Researcher: The target is a nitroreductase from Eubacteriales: MDFKQLATDRYSCRKFSDREVDEQTINHLLEIQRLAPTACNKQAQRIYILKGEKGRETIANATPHTFGANLFFVVCYDRDDCWVRRCDGFAGGSMDAVIAGCHLDLAIAEHGLGTCWVGDFDPVKLTEAMKLPDNHIPMVIFPIGYPAKDARPSRQHFDRKPLEHTVIDPS

The starting binder is a nanobody: EVQLVESGGGLVQPGRSLTLSCAASGFTIIGLDHGWYRQAPGKQRELVAAIDAGTINYADSVKGRFTISRDNAKNSIYLQMNSLRPEDTALYYCAADITKTYDHYWGQGTQVTVSS

The predicted pose of the binder on its target:
């Protein structure tokens, strides 16, 4: 599958079958995010793996958006081990988490799995439920699984703004 | 047995009008987020007209020519297509989302061909 086709076919999957994702597949996905570019190569992303009913209960403390998945990646960054832009002090750890998350999102689709980028969660509740160290800042939750037979993309998946709305030609 | 069934497609000449219908069965479409999408051969599916939380949005290419509407009594939505152009040629789909259950429904599509 070429990259444009992958980017076209990926969608936010919100319905999963009960089929488990095996450990070899999990390891392949995690290797792909490890290859991502990061700010000054700091690799500040910190990925937590949660599985099964216990994993789902942990996630449910912070968001209703588990979609019944049996596998979750929670992508955090380490605020103590991230690049800081010298000219204005911008902390780049969130960029590392988002870059790794984008690699995971596409890799999951490429492996025939589904996921949804969940940003709507309570970070205080998630930190408490996962017992995260103070320096690990959660950025995104990925519920992961094989799409259910009746899983479909939302109609909004096809609502794409024209290029001229997102690409600016400063003539 | 949830279904969305589109009808009303066909072959029409440029400049003419056509009305598409979408009948919902197995659920009530009224009050849901829903809309019309289209896919031309070799192209990606695209928005035509949608109602999201009561707000109506049209693709720029159809503004002023197409109108989305609904009939509560028939549990149906419609697309009035005026001043049709050859570039409107596509398979037209009706779709609805149920936010609470994350169910995303699509019809099978109805073909619209605009040709001299």

Where do they meet?

Modeller: Mainly along target residues Arg152 to Asp159, numbering each chain sequentially. The nanobody's Asp33 (CDR1), Asp52 (CDR2) and Asp97 (CDR3) surround target Arg155, while framework Tyr37 and Trp106 lie against that arginine and target Phe158. CDR3 also reaches target Arg14, Lys15, His65 and Phe67. All structures and binding effects here are computed, not measured.

Researcher: Do the nanobody substitutions p.Asp52Tyr and p.Tyr102Asp improve recognition?

Modeller: No, predicted recognition worsens greatly, and no reliable pose emerges. Asp52 forms a salt bridge with target Arg155, and Tyr102 rests against target Arg14 and Phe67, so losing either the charge or the ring could be responsible.

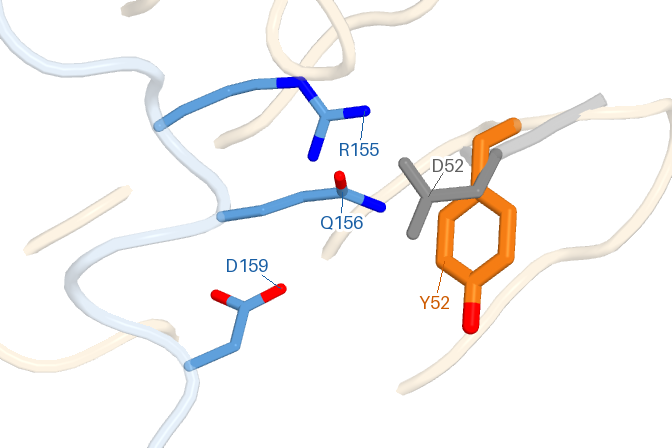
The p.Asp52Tyr substitution overlaid on the earlier pose, with the old side chain gray, the new orange, and target Arg155, Gln156 and Asp159 blue. These views use one predicted model apiece and draw its polar contacts as dashes; the text counts only contacts that most of the models share.

Researcher: Is the mutant with p.Asp97Asn and p.Tyr102Lys stronger or weaker than the start?

Modeller: Far weaker in prediction, with no dependable placement. Asparagine cannot keep Asp97's salt bridge to target Arg155, and lysine would bring positive charge near target Arg14. Either may matter.

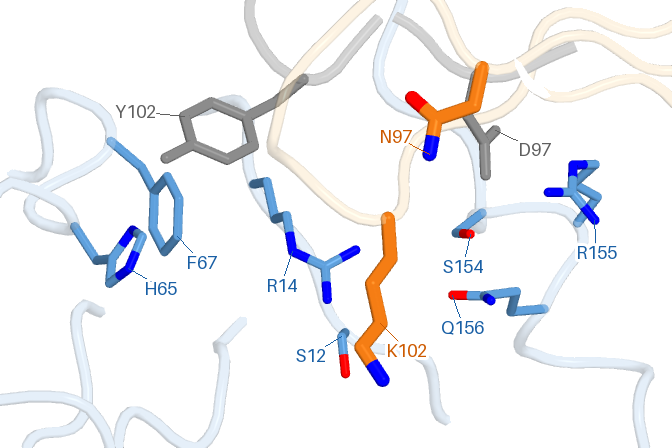
Substitutions p.Asp97Asn and p.Tyr102Lys overlaid on the earlier pose, near target Arg14, Phe67 and Arg155.

Researcher: How does p.Asp52Glu alone fare?

Modeller: It is predicted to fare far worse, and its pose is uncertain. Glutamate keeps the charge that pairs with target Arg155, but its extra length may aggravate repulsion from nearby target Asp159.

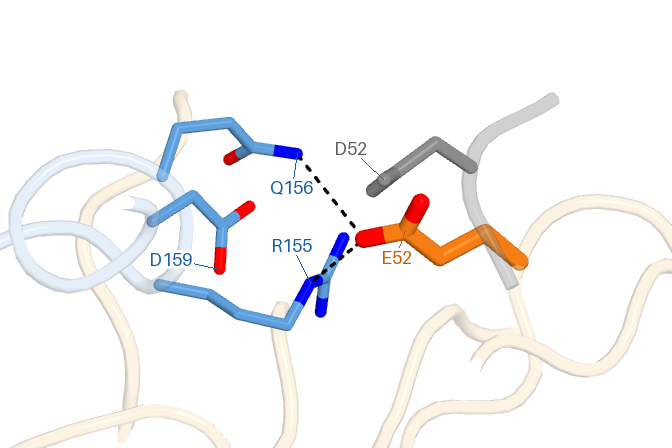
The p.Asp52Glu substitution beside target Arg155, Gln156 and Asp159.

Researcher: What would you expect p.Asp97Asn with p.His104Thr to do to binding?

Modeller: Probably weaken it severely. No convincing complex is predicted. The mutant gives up Asp97's charge and the His104 ring that lies along target Arg152, Pro153 and Ser154, and their effects cannot be separated.

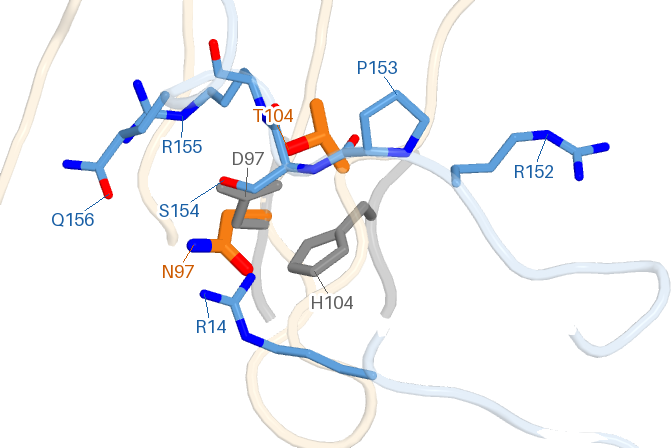
Substitutions p.Asp97Asn and p.His104Thr overlaid on the earlier pose, along target Arg152 to Gln156.

Researcher: Explain what p.Asp52Glu with p.Asn57Lys does.

Modeller: It enhances predicted binding, and this becomes the working design. Asn57 in CDR2 has no lasting contact, whereas Lys57 forms a salt bridge with target Asp159. Glu52 pairs with target Arg155 and lies against it, although binder Tyr37 and Ala95 lose some packing. Since Glu52 alone does badly, Lys57 makes the difference, plausibly by offsetting the repulsion between Glu52 and Asp159.

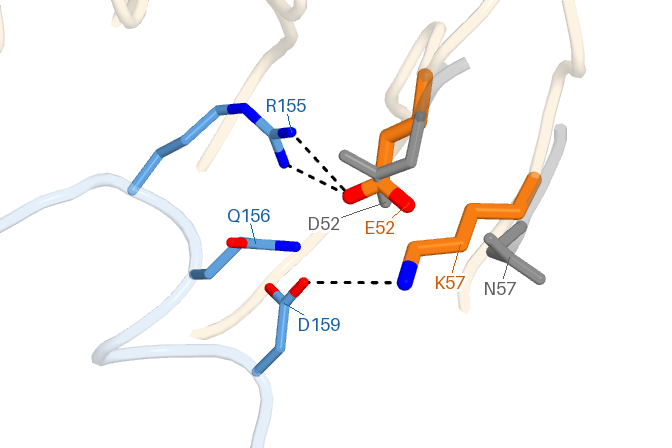
Substitutions p.Asp52Glu and p.Asn57Lys beside target Arg155 and Asp159.

Researcher: Describe how the mutant with p.His34Trp and p.Ala53Gly binds compared with the working design.

Modeller: It is predicted to bind more tightly, so both are carried forward. The contacts don't explain why: CDR1 residue 34 only grazes target Arg155 before and after, and CDR2 residue 53 has no stable contact in either form.

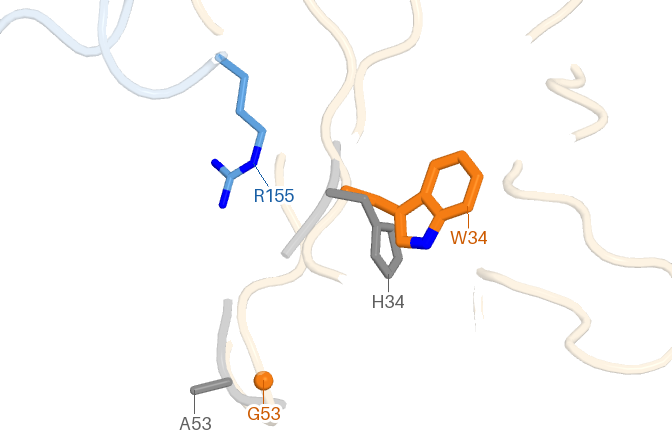
Substitutions p.His34Trp and p.Ala53Gly with target Arg155.

Researcher: Does p.His104Leu improve recognition?

Modeller: No, modelled recognition worsens sharply, leaving no trustworthy pose. This lone substitution suggests that a branched, nonpolar side chain cannot replace histidine's flat, polar ring along the target's Arg152 to Ser154 loop.

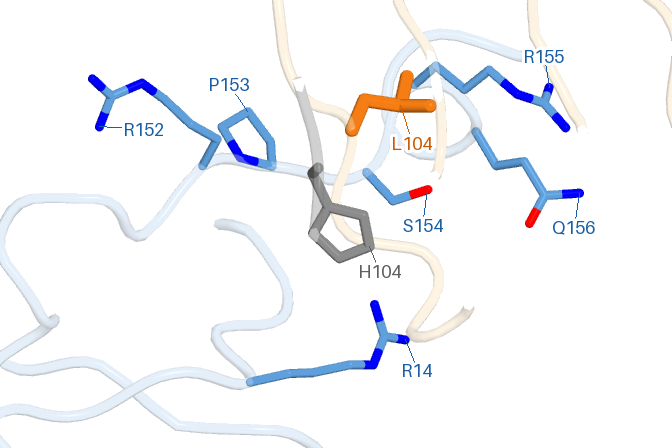
The p.His104Leu substitution overlaid on the earlier pose, near target Arg152, Pro153 and Ser154.

Researcher: Do p.Glu52Gln and p.His104Ser make a stronger binder or a weaker one?

Modeller: A much weaker one, by prediction. Gln52 hydrogen-bonds to target Arg155 and Gln156 but has no salt bridge. Ser104 bonds to the Arg155 backbone but loses target Arg152 and Pro153, while binder Asp97 and Tyr102 lose hydrogen bonds. The new polar contacts apparently cannot compensate.

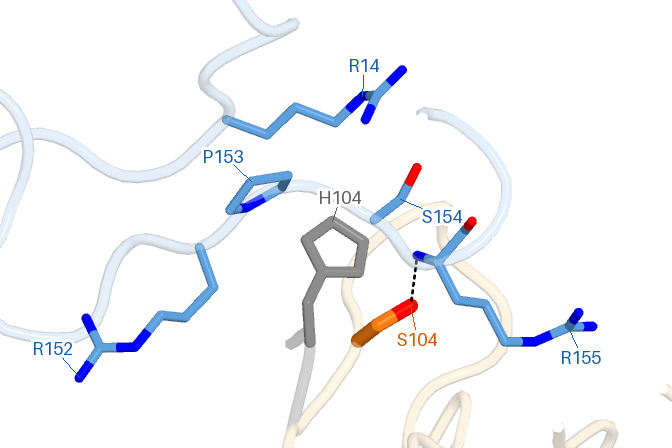
The p.His104Ser substitution along target Arg152 to Arg155.

Researcher: How does p.Ile98Asn fare?

Modeller: It fares better in prediction and joins the working design. Neither side chain at this CDR3 position holds a contact with the target, so the interface offers no explanation.

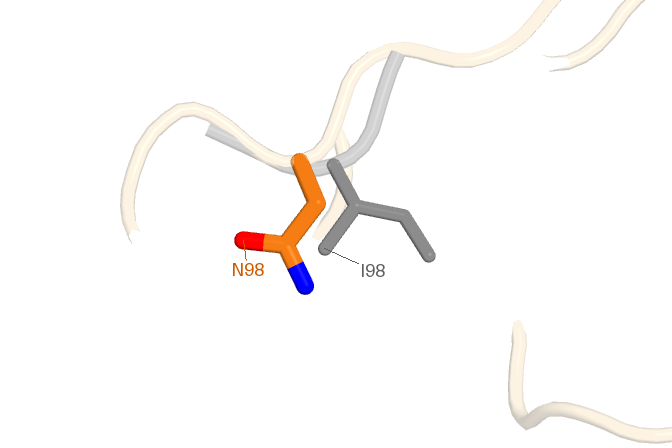
The p.Ile98Asn substitution, with no target residue close enough to draw.

Researcher: What would you expect p.Lys57Arg to do to binding?

Modeller: Probably nothing, as the prediction is about level, and Lys57 stays. Both side chains form the salt bridge with target Asp159, suggesting that charge matters more than shape here. Arginine also approaches the like-charged target Arg155, while binder Tyr37 regains packing against Asp159.

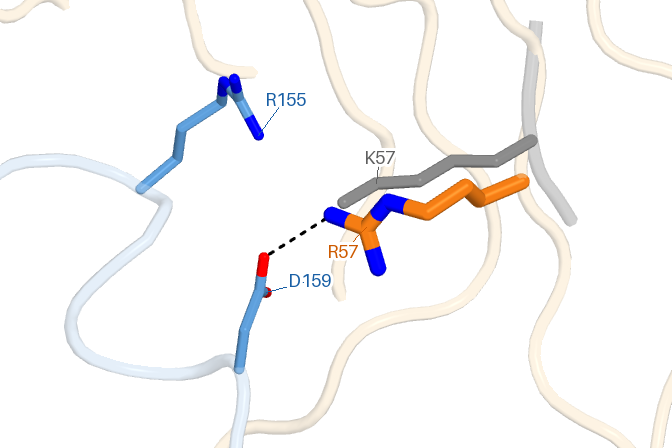
The p.Lys57Arg substitution beside target Arg155 and Asp159.

Researcher: Explain what p.Glu52Arg with p.Tyr102His does.

Modeller: It impairs predicted binding. Arg52 only brushes target Arg155, losing that salt bridge, and binder Lys57 loses its bridge too. His102 still rests against target Arg14 and Phe67 but lacks tyrosine's packing and hydrogen bond with target His65, perhaps because it is shorter.

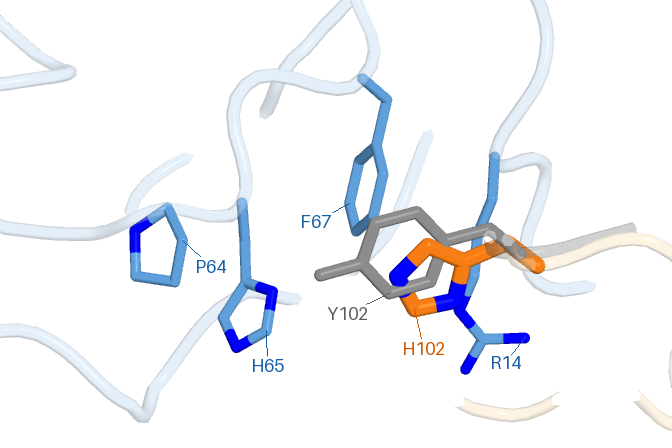
The p.Tyr102His substitution among target Arg14, His65 and Phe67.

Researcher: Describe how the mutant with p.Asp33Trp and p.His104Trp binds.

Modeller: Far more weakly than the working design, as modelled. Trp104 gains hydrogen bonds to the backbone of target Arg152 and Pro153. Trp33, however, trades a salt bridge with target Arg155 for packing, and binder Glu52 loses its bridge and Tyr37 a hydrogen bond there. Added bulk may disrupt the network around that arginine.

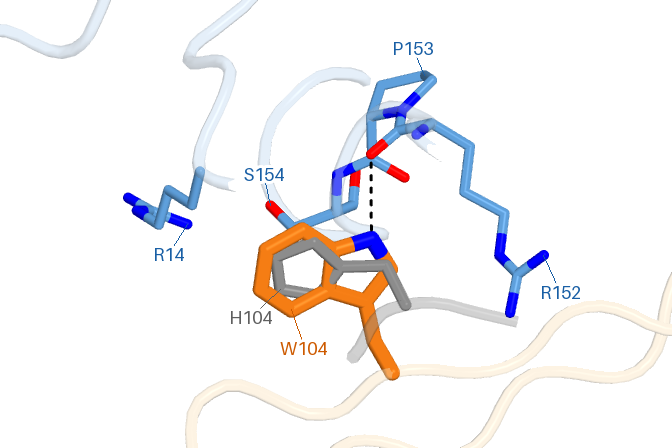
The p.His104Trp substitution beside target Arg14, Arg152, Pro153 and Ser154.

Researcher: Do p.Lys57Arg and p.Asp97Tyr improve recognition?

Modeller: No, predicted recognition is far worse, with no credible pose. Arg57 alone is tolerated, which points to Tyr97. Aspartate there hydrogen-bonds to target Ser154 and holds both the backbone and the charge of target Arg155, a role that a large neutral ring probably cannot fill.

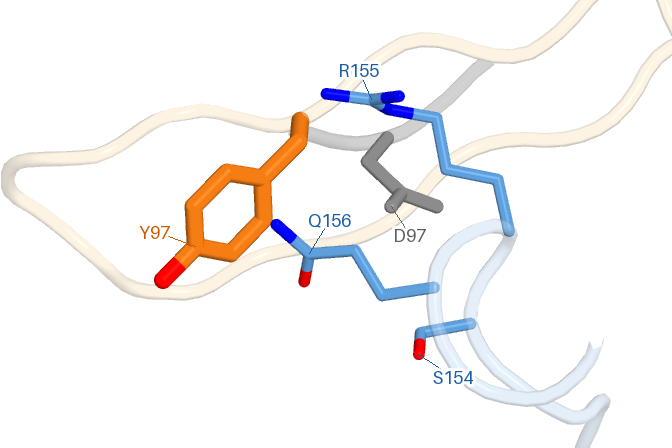
The p.Asp97Tyr substitution beside target Ser154, Arg155 and Gln156.

Researcher: Is the mutant with p.Tyr102Leu and p.Asp103Lys stronger or weaker?

Modeller: Weaker, by prediction. Leu102 keeps contact with target Arg14 and Phe67 but loses His65. Reversing the charge at binder position 103 removes its salt bridge with target Lys15. Both losses could contribute.

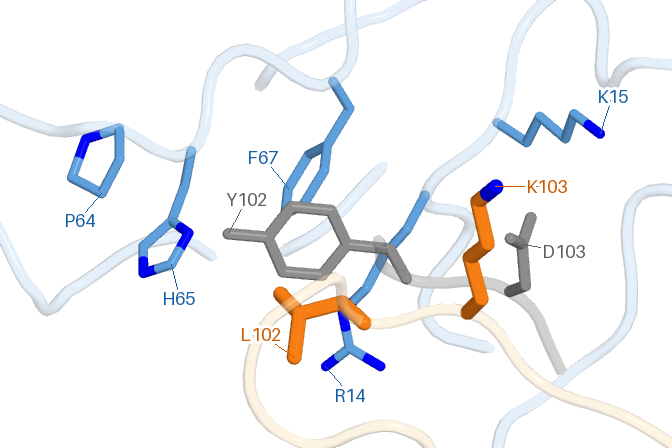
Substitutions p.Tyr102Leu and p.Asp103Lys near target Arg14, Lys15, His65 and Phe67.

Researcher: How does p.Gly54Asp with p.His104Thr fare?

Modeller: It is predicted to fare worse. CDR2 residue 54 makes no consistent contact either way. Thr104 keeps target Arg152 and Ser154 but loses Pro153 and histidine's hydrogen bond to target Arg14. Binder Asp97 and Tyr102 also shed contacts, suggesting a less settled CDR3.

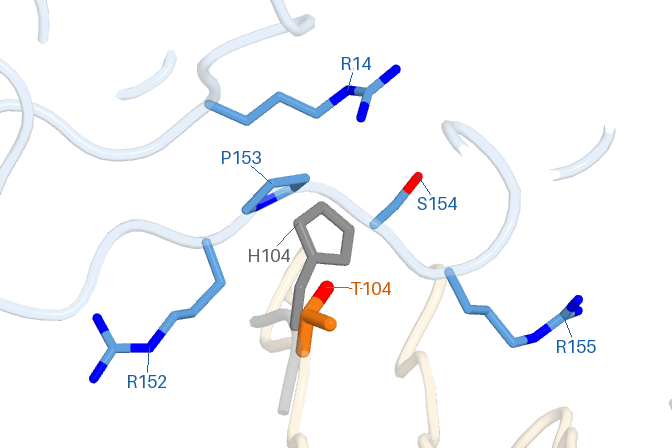
The p.His104Thr substitution near target Arg14 and Arg152 to Arg155.

Researcher: What would you expect p.Asp33Arg with p.Glu52Val to do to binding?

Modeller: Probably weaken it. In the model, both positions lose their salt bridges to target Arg155: Arg33 sets a like charge beside it, and Val52 hardly reaches it. Binder Lys57 also loses its bridge to target Asp159.

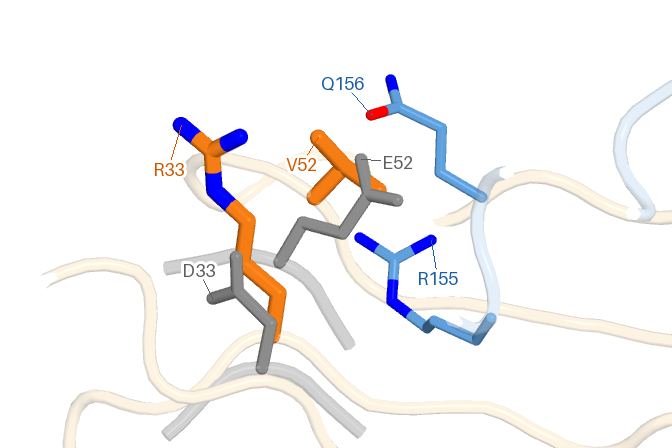
Substitutions p.Asp33Arg and p.Glu52Val beside target Arg155 and Gln156.

Researcher: Explain what p.Asp97Gly with p.Tyr102Pro does.

Modeller: It greatly impairs predicted binding, and no reliable complex results. Glycine removes an acid facing target Arg155, while proline removes the aromatic contact with target Arg14, His65 and Phe67. Either could also reshape CDR3.

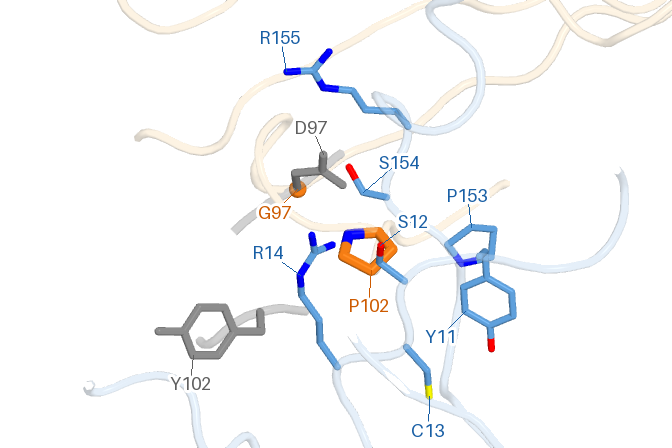
Substitutions p.Asp97Gly and p.Tyr102Pro overlaid on the earlier pose, near target Arg14, Ser154 and Arg155.

Researcher: Which design ranks best overall?

Modeller: The one carrying p.His34Trp, p.Asp52Glu, p.Ala53Gly, p.Asn57Lys and p.Ile98Asn. Its predicted binding is far better than the start's, with moderate confidence in the interface. Its sequence is: EVQLVESGGGLVQPGRSLTLSCAASGFTIIGLDWGWYRQAPGKQRELVAAIEGGTIKYADSVKGRFTISRDNAKNSIYLQMNSLRPEDTALYYCAADNTKTYDHYWGQGTQVTVSS

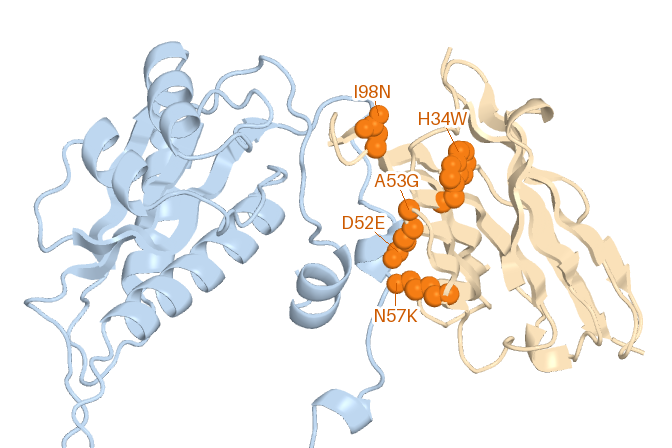
The final complex, with the target pale blue, the binder pale orange, and side chains that differ from the start as orange spheres.

Researcher: What does this target want from a binder?

Modeller: The predictions favor acids at binder positions 33, 52 and 97 around target Arg155, with Glu52 accompanied by lysine or arginine at 57 to pair with target Asp159. In CDR3 they favor Tyr102 against target Arg14, His65 and Phe67, Asp103 opposite target Lys15, and His104 along target Arg152 to Ser154, though several of these preferences rest on paired substitutions. Framework Tyr37, Arg45 and Trp106 cover target Phe158, but no mutant tests them. Binder Asn98, and Trp34 together with Gly53, are favored for reasons the contacts leave open. The predictions argue against Glu52 without its positive partner, against replacing Tyr102 or His104, and against exchanging the acids around Arg155 for neutral, bulky or positive side chains.